# A minibinder against a cyanobacterial CopG domain protein

The binder covered a largely helical surface, a mix of nonpolar and charged side chains with adjoining loops, on the ribbon-helix-helix protein CopG domain-containing protein from Cyanophyceae. All structures and binding outcomes here were computed predictions, not measurements.

Target sequence: MTTTAEETVRFTVDLPLSLHQQFSALAERQGISKAEFFRLMIEKPQLGAIAQPAPLRRPTKRFTVDLPLALHEAFSIQMIRQHQKKAVWVRGAIAQLLKDMKDDAVMP

Starting minibinder, 75 residues: SAVERAIEAFRYFGELRPPLIRIVRKYEDELDASDLEEIAKIAEKARGASPREKRRYAVEIKLTIRSLLKAKAAQ

A model of the two together, with the target as the first chain:
């Protein structure tokens, strides 16, 4: 690929369909794209957000985002430190985010 | 106060400002001065920002407050 843009890396993860739909709805309520929201999430990974999820349940839907190279590298390093696979972390982190921000505009 | 300074920093957010004020006021007893300064620094980036960038900064502030509150609850 010939590019004049800043270096990016494509990151892809399969999400349970309901999780994908809820994350899409959250991003829409906040007025930003899922990609922008995800990039913000991994710039400040959340302590205690990750529970080891149950096996990936079908149906699923693919979530894809282009990450700046530096952000992808930082995310990779963080996952290594935490001894976690990226896909596992992402599914857990989104699930916890949706629980925490269900009523975020009015947060309890 | 640090709370008032953080709220003043939201001046660039237009229609996005009231939700941010409500969150800060709701948790003002749990957010210390250092926390509020961090929030204000993010808010100041919205100076001159496009409407899209301001929405991004507003989400960043919410995520930051969430992270700070979670860290305090873990203590």
């Amino acid at each position: 690929m010939t590019t004049t843009a800043e270096e990016t890396v494509r990151f892809t993860v399969d999400l349970p369909l309901s999780l994908h739909q809820q994350f899409s709805a959250l991003a829409e309520r906040q007025g930003i794209s899922k990609a922008e929201f995800f990039r913000l999430m991994i710039e400040k990974p959340q302590l205690g957000a990750i529970a080891q999820p149950a096996p990936l349940r079908r149906p699923t839907k693919r979530f894809t985002v282009d990450l700046p190279l530096a952000l992808h590298e930082a995310f990779s390093i963080q996952m290594i430190r935490q001894h976690q696979k990226k896909a596992v972390w992402v599914r857990g982190a989104i699930a916890q985010l949706l629980k925490d921000m269900k009523d975020d505009a009015v947060m309890p | 106060s640090a709370v008032e300074r953080a709220i003043e920093a939201f001046r660039y957010f237009g229609e996005l400002r009231p939700p941010l004020i409500r969150i800060v006021r709701k948790y003002e007893d749990e957010l210390d001065a250092s926390d509020l300064e961090e929030i204000a620094k993010i808010a100041e980036k919205a100076r001159g920002a496009s409407p899209r960038e301001k929405r991004r900064y507003a989400v960043e502030i919410k995520l930051t407050i969430r992270s700070l509150l979670k860290a305090k609850a873990a203590q």

Each mutant was built on the current lead, the best design up to that point, and compared with it. Mutated residues belong to the binder, whose main contact surface was helix 4, and target residues are marked as such.

## Helix 4 and the face around target L40

The first mutant combined E38Y, R52K and R56N. E38 had no steady contact, R52 formed a salt bridge with target E36, and R56 lay against target L40 while pairing with target E43. Set against the current lead, this mutant was a weaker binder in the prediction. Y38 grazed target K44, K52 held no partner, and N56 rested on target E36. Losing the salt bridges to this acidic patch was the likely cost.

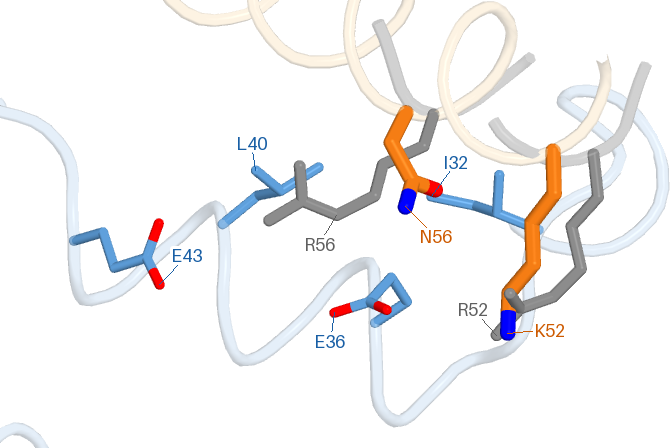
R56N and R52K near target E36, L40 and E43, with old side chains in gray, new ones in orange and target residues in blue. These views use one predicted model apiece and draw its polar contacts as dashes; the discussion ignores those that don't recur across predictions.

I23F and E60I changed a residue that brushed target D104 and A105 and one that lay on target L40, near the like-charged target E43. Modelled binding was far weaker than that of the current lead. F23 only grazed target D104 and I60 still met target L40, but R52 lost its salt bridge. Removing an apparent repulsion brought no net benefit, and the contacts did not explain so large a drop.

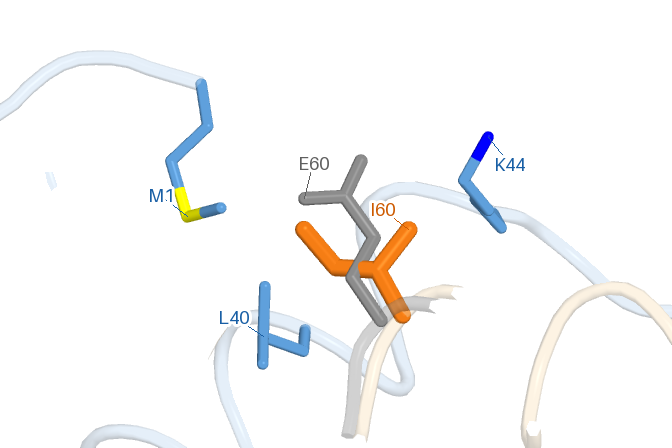
E60I beside target L40 and K44.

V59W and T64E replaced a valine nestled among target Q30, I32, F37 and L40 and a threonine just reaching target K44. Together they were predicted to be highly detrimental to binding. The binder could not be placed reliably. Tryptophan may have been too bulky for the valine's niche, though T64E could have contributed.

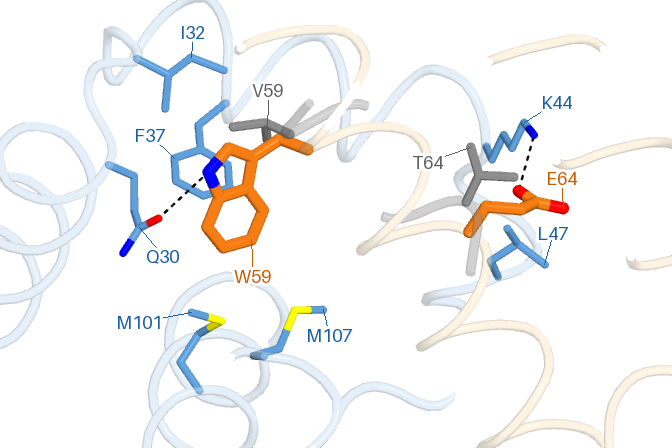
V59W and T64E with target Q30, I32, F37 and K44.

E38D shortened a side chain with no steady partner, and L63Q replaced a leucine resting on target F37 and L40. The result was a large loss of predicted affinity. D38 stayed unengaged, while Q63 kept target F37 but lost target L40. A polar amide probably suited this nonpolar surface poorly.

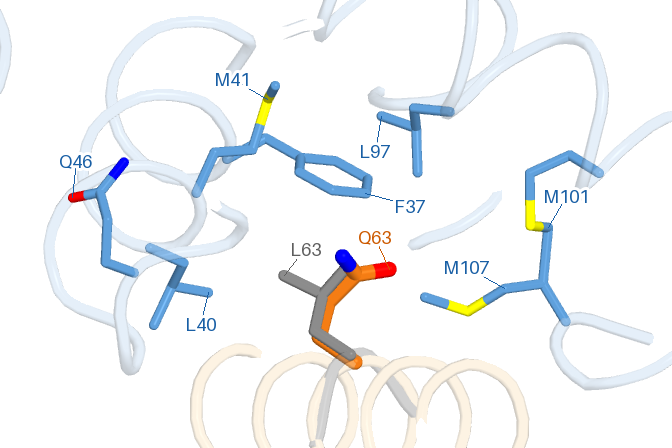
L63Q facing target F37, L40 and M41.

## The ends of helix 4, near target G31 and D100

R55E and K70G removed an arginine hydrogen-bonded to the backbone of target G31 and a lysine paired with target D100. In the model, they appeared to impair binding severely. E55 still touched target G31 without the hydrogen bond, and G70 had no lasting contact. Glutamate cannot donate to a backbone carbonyl and glycine tends to loosen helices, so either could have hurt.

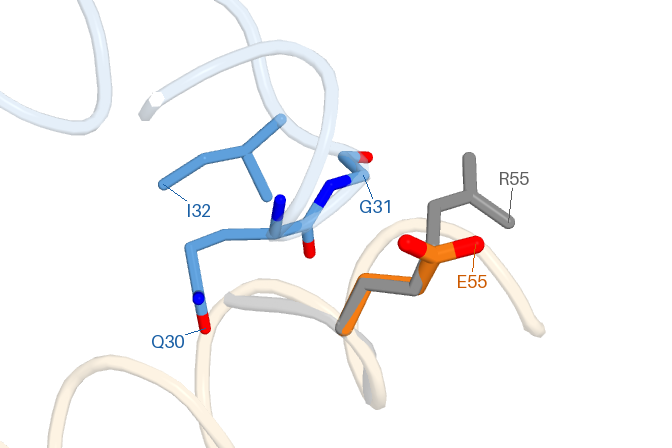
R55E beside target Q30, G31 and I32.

Y27R and R66S changed a tyrosine lying on target M107 and an arginine that covered target L97 and formed a salt bridge with target D100. With both applied, binding was expected to weaken. R27 found no partner, and S66 hydrogen-bonded to target D100 but fell short of target L97. Serine seemingly replaced only part of what arginine's charge and long stem had supplied.

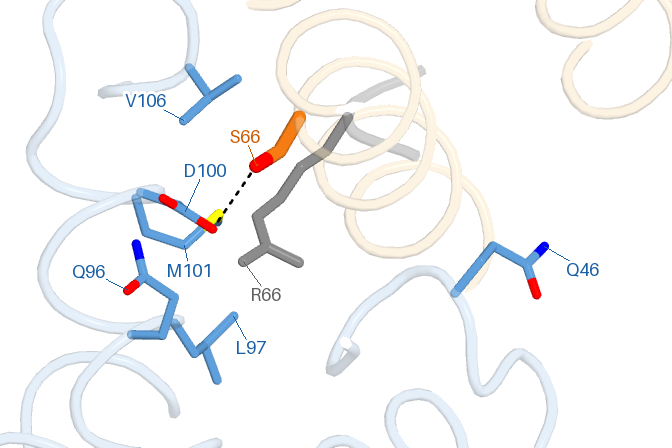
R66S near target L97 and D100.

I42E and R55L altered a helix 3 residue that skimmed target K44 and the arginine bonded to target G31. Compared with the current lead, this mutant was a much weaker predicted binder. No dependable binding arrangement emerged. Leucine has no side-chain hydrogen bond donor, and a charge at position 42 may also have disturbed the binder's own packing.

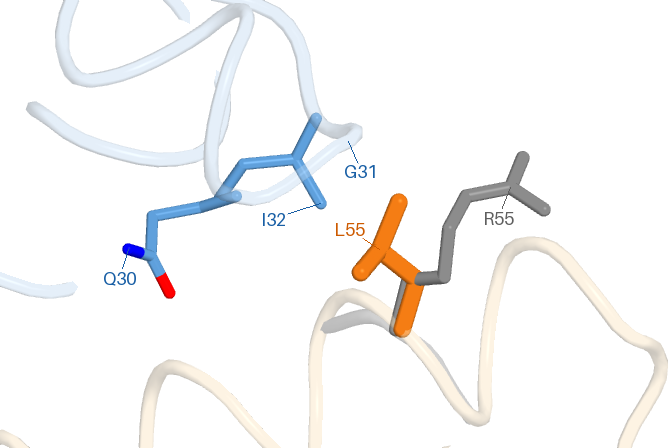
R55L near target Q30, G31 and I32, with the mutant laid onto the earlier design's pose.

## The middle of helix 4, over target F37

K26M and V59Q replaced a lysine touching target P108 and the valine seated by target I32, F37 and L40. Computed binding fell far below that of the current lead. The complex was too uncertain to assign contacts. A longer, polar side chain plausibly fitted badly in the valine's mostly nonpolar niche.

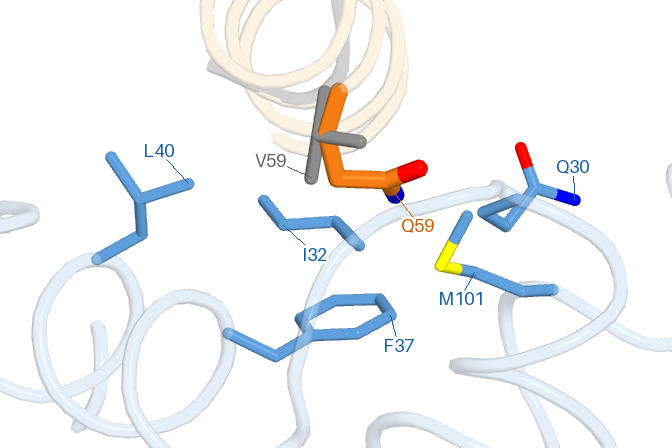
V59Q among target Q30, I32, F37 and L40.

Y27F and L63E changed the residues resting on target M107 and on target F37 and L40, respectively. The pair was predicted to be very harmful to binding. F27 only brushed target V106 and E63 retained just target F37, although binder I23 picked up target P108. Putting a charge against hydrophobic side chains was the likeliest problem.

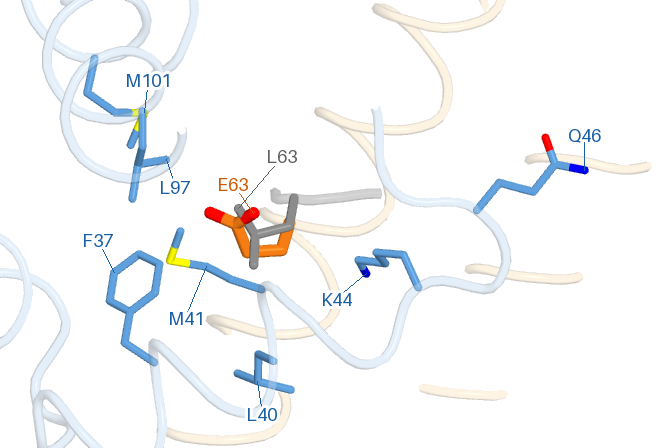
L63E facing target F37, L40 and M41.

R55H, V59E and L63M together changed the contact with the target G31 backbone and both aliphatic residues over target F37 and L40. Predicted affinity dropped steeply. The model gave no trustworthy placement, so blame could not be divided, but glutamate in the nonpolar niche at position 59 was a reasonable suspect.

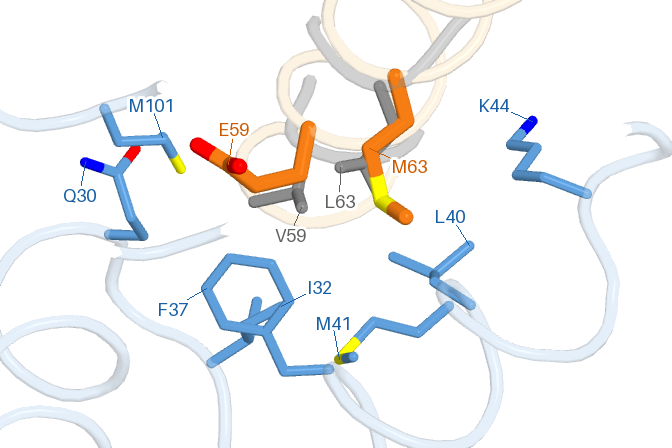
V59E and L63M near target I32, F37, L40 and M41.

## The flanks, from target K44 to M101

K62R and T64Q replaced a lysine hydrogen-bonded to target Q30 and the threonine at the edge of target K44. They appeared to improve modelled binding, and the mutant became the current lead. The binder shifted, with R62 lying against target M101 and D104 and Q64 hydrogen-bonding to target K44. Binder L63 additionally reached target M41, L47 and L97, while K70 lost its salt bridge. Broader hydrophobic burial may explain the gain, which could not be assigned to either mutation alone.

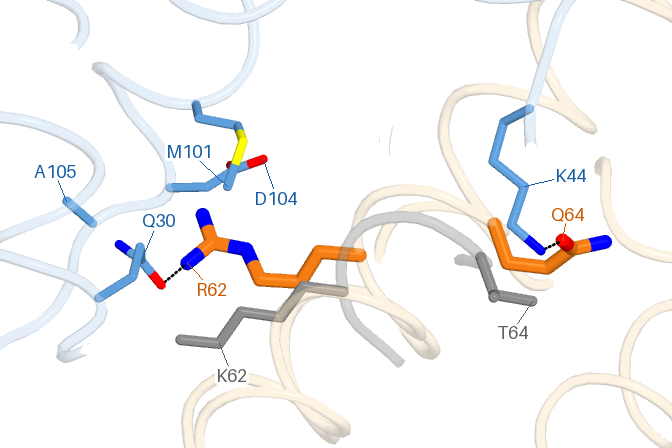
K62R and T64Q with target Q30, K44, M101 and D104.

P19K, Q64T and K70Y came next. P19 had grazed target V106, Q64 had bonded to target K44, and K70 had rested on target Q46 and L47. Binding was expected to strengthen, and all three mutations were carried forward in the new current lead. K19 settled against target V106, and the restored T64 kept the hydrogen bond, so glutamine was not required for it. Y70 spread over target L47, I50 and Q96 and hydrogen-bonded to target D100. Binder E38 gained a salt bridge to target K44, while R56 lost one it had by then formed with target E36. Tyrosine's ring and hydroxyl plausibly suited this mixed patch, though its effect was not isolated.

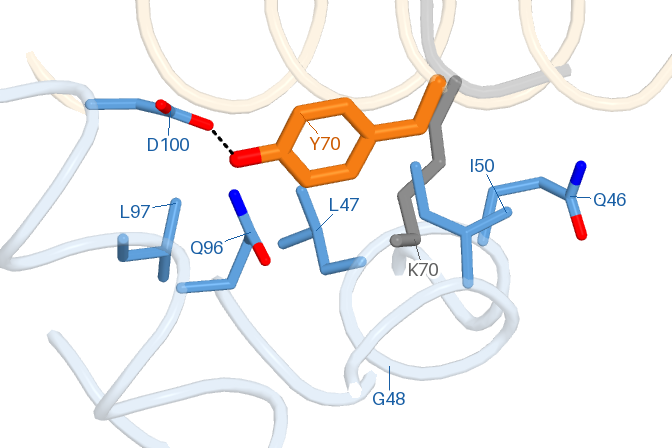
K70Y among target L47, I50, Q96 and D100.

## The patch around target L47 and L97

L63R and R66K changed the leucine now touching target F37, L40, L47 and L97 and the arginine spanning target L97 and D100. Against the current lead, the mutant was predicted to be a far weaker binder. R63 hydrogen-bonded to the target M41 backbone but left target F37, L40 and L47, and K66 touched target D100 without a salt bridge. The new bond probably could not pay for a charge in hydrophobic surroundings.

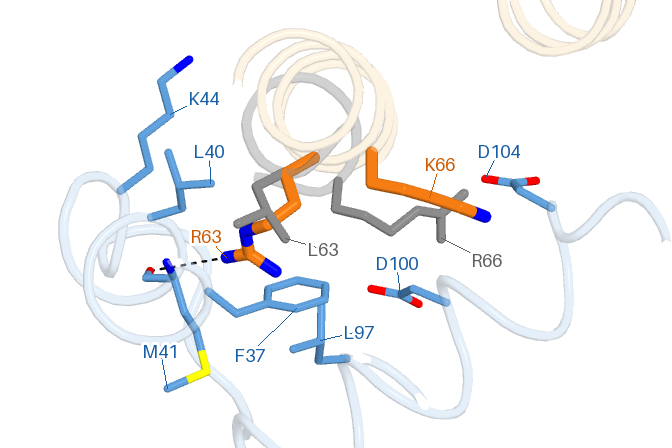
L63R and R66K near target F37, M41, L97 and D100.

R62G, L63M and S67Y replaced the arginine on target M101, the same central leucine, and a serine against target K44 and L47. Computed binding was much weaker than that of the current lead. The binder moved, and R55 lost its backbone hydrogen bond. G62 skimmed the target's tail, M63 traded target L47 and L97 for target M41 and M107, and Y67 kept only target L47. Such changes in size may have spoiled the seating of the helix.

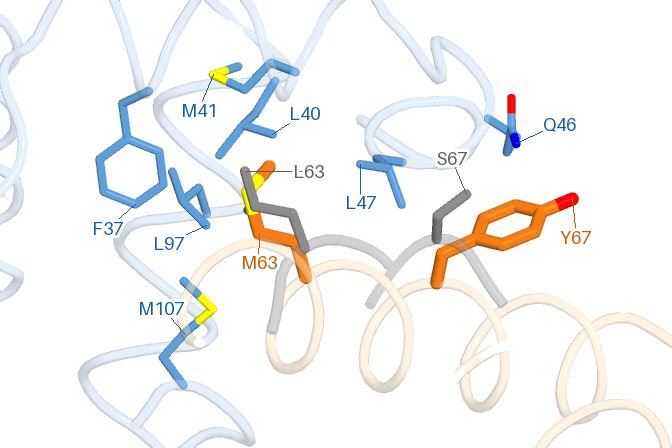
L63M and S67Y near target F37, L40, L47 and L97.

## The rim, at target G31 and I50

E38L, R55A and A74L altered the partners of target K44 and G31 and an alanine just touching target I50. They were predicted to be strongly detrimental to binding. Neither leucine made steady contact, and A55 merely brushed target Q30, G31 and I32. A salt bridge and a backbone hydrogen bond had gone with nothing in return, which likely accounted for the loss.

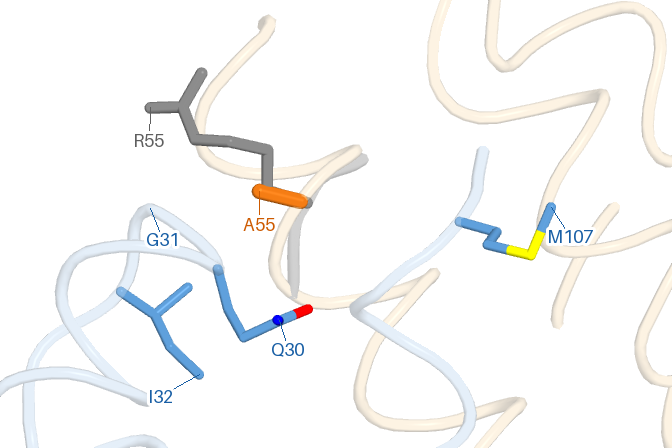
R55A beside target Q30, G31 and I32.

R55D and Y70K replaced the arginine bonded to target G31 and the tyrosine spanning target L47, I50, Q96 and D100. A large loss of predicted affinity followed. D55 touched target G31 without a hydrogen bond. K70 formed a salt bridge with target D100 but gave up the ring's packing, and binder L63 and S67 withdrew from target L47. The helix seemed to have lost support at both ends.

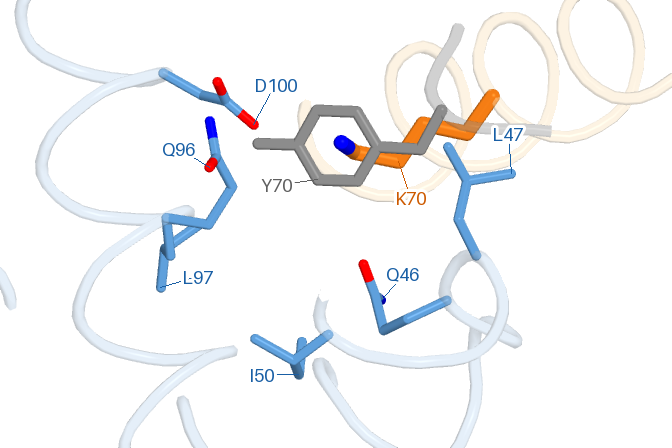
Y70K near target L47, I50 and D100.

S67T and Y70I changed the serine against target K44 and L47 and that same tyrosine. They appeared to impair binding in the model. T67 touched target Q46 instead, and I70 kept target L47 and I50 but lost target Q96 and D100. Binder E38 also lost its salt bridge. Hydrophobicity alone at position 70 may have been insufficient, though the threonine could share responsibility.

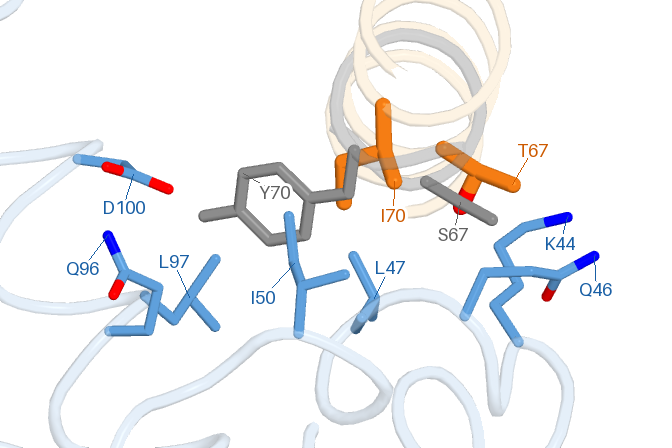
Y70I and S67T with target Q46, L47, I50 and D100.

## Target L40 and its neighbors

E15D, R56H and L63F changed a loop residue without steady contact, an arginine on target L40, and the leucine between target F37, L40, L47 and L97. Binding was expected to weaken. D15 stayed unengaged, H56 kept target L40 and hydrogen-bonded to target E36, and F63 gained target M41 and K44 but lost target L47. The binder shifted and its E38 salt bridge broke. The ring may have preserved nonpolar contact while pushing the helix off its earlier seat.

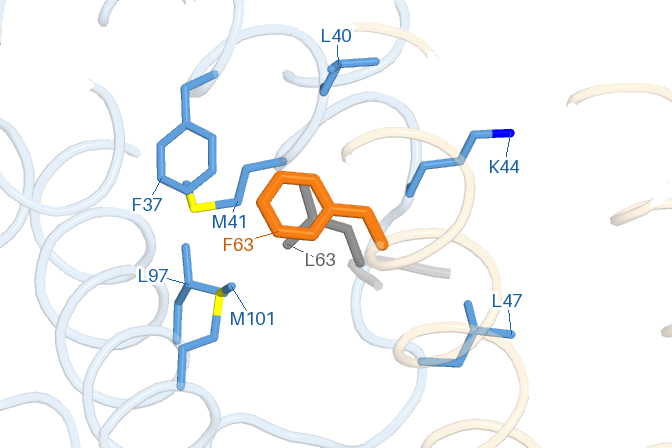
L63F among target F37, L40, M41, L47 and L97.

## What the predictions favored

The best design overall came from the P19K, Q64T and K70Y mutant, and it differed from the start by P19K, K62R and K70Y. Its interface was modelled with confidence.

Final sequence: SAVERAIEAFRYFGELRPKLIRIVRKYEDELDASDLEEIAKIAEKARGASPREKRRYAVEIRLTIRSLLYAKAAQ

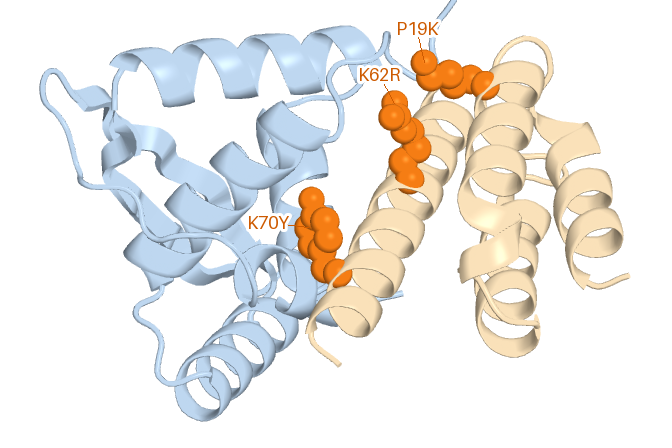
The final complex, with the target in pale blue, the binder in pale orange and side chains that differ from the start as orange spheres.

Mutations always came in groups, so preferences at single positions were inferences. The predictions favored compact aliphatic residues at the center of helix 4, with V59 against target I32, F37 and L40, and L63 against target F37, L40, L47 and L97. Every mutant that put a polar, charged or larger residue at either position fared worse.

Around that core, they favored arginines: R55 for the target G31 backbone, R52 for target E36, R66 for target L97 and D100, and R62 against target M101. Position 70 did best with tyrosine, whose ring covered target L47 and I50 while it hydrogen-bonded to target D100. Small polar T64 and S67, along with acidic E38, suited the surroundings of target K44, and K19 reached target V106. The predictions argued against replacing R55, putting glycine in helix 4, or trading hydrophobic packing for a lone polar contact.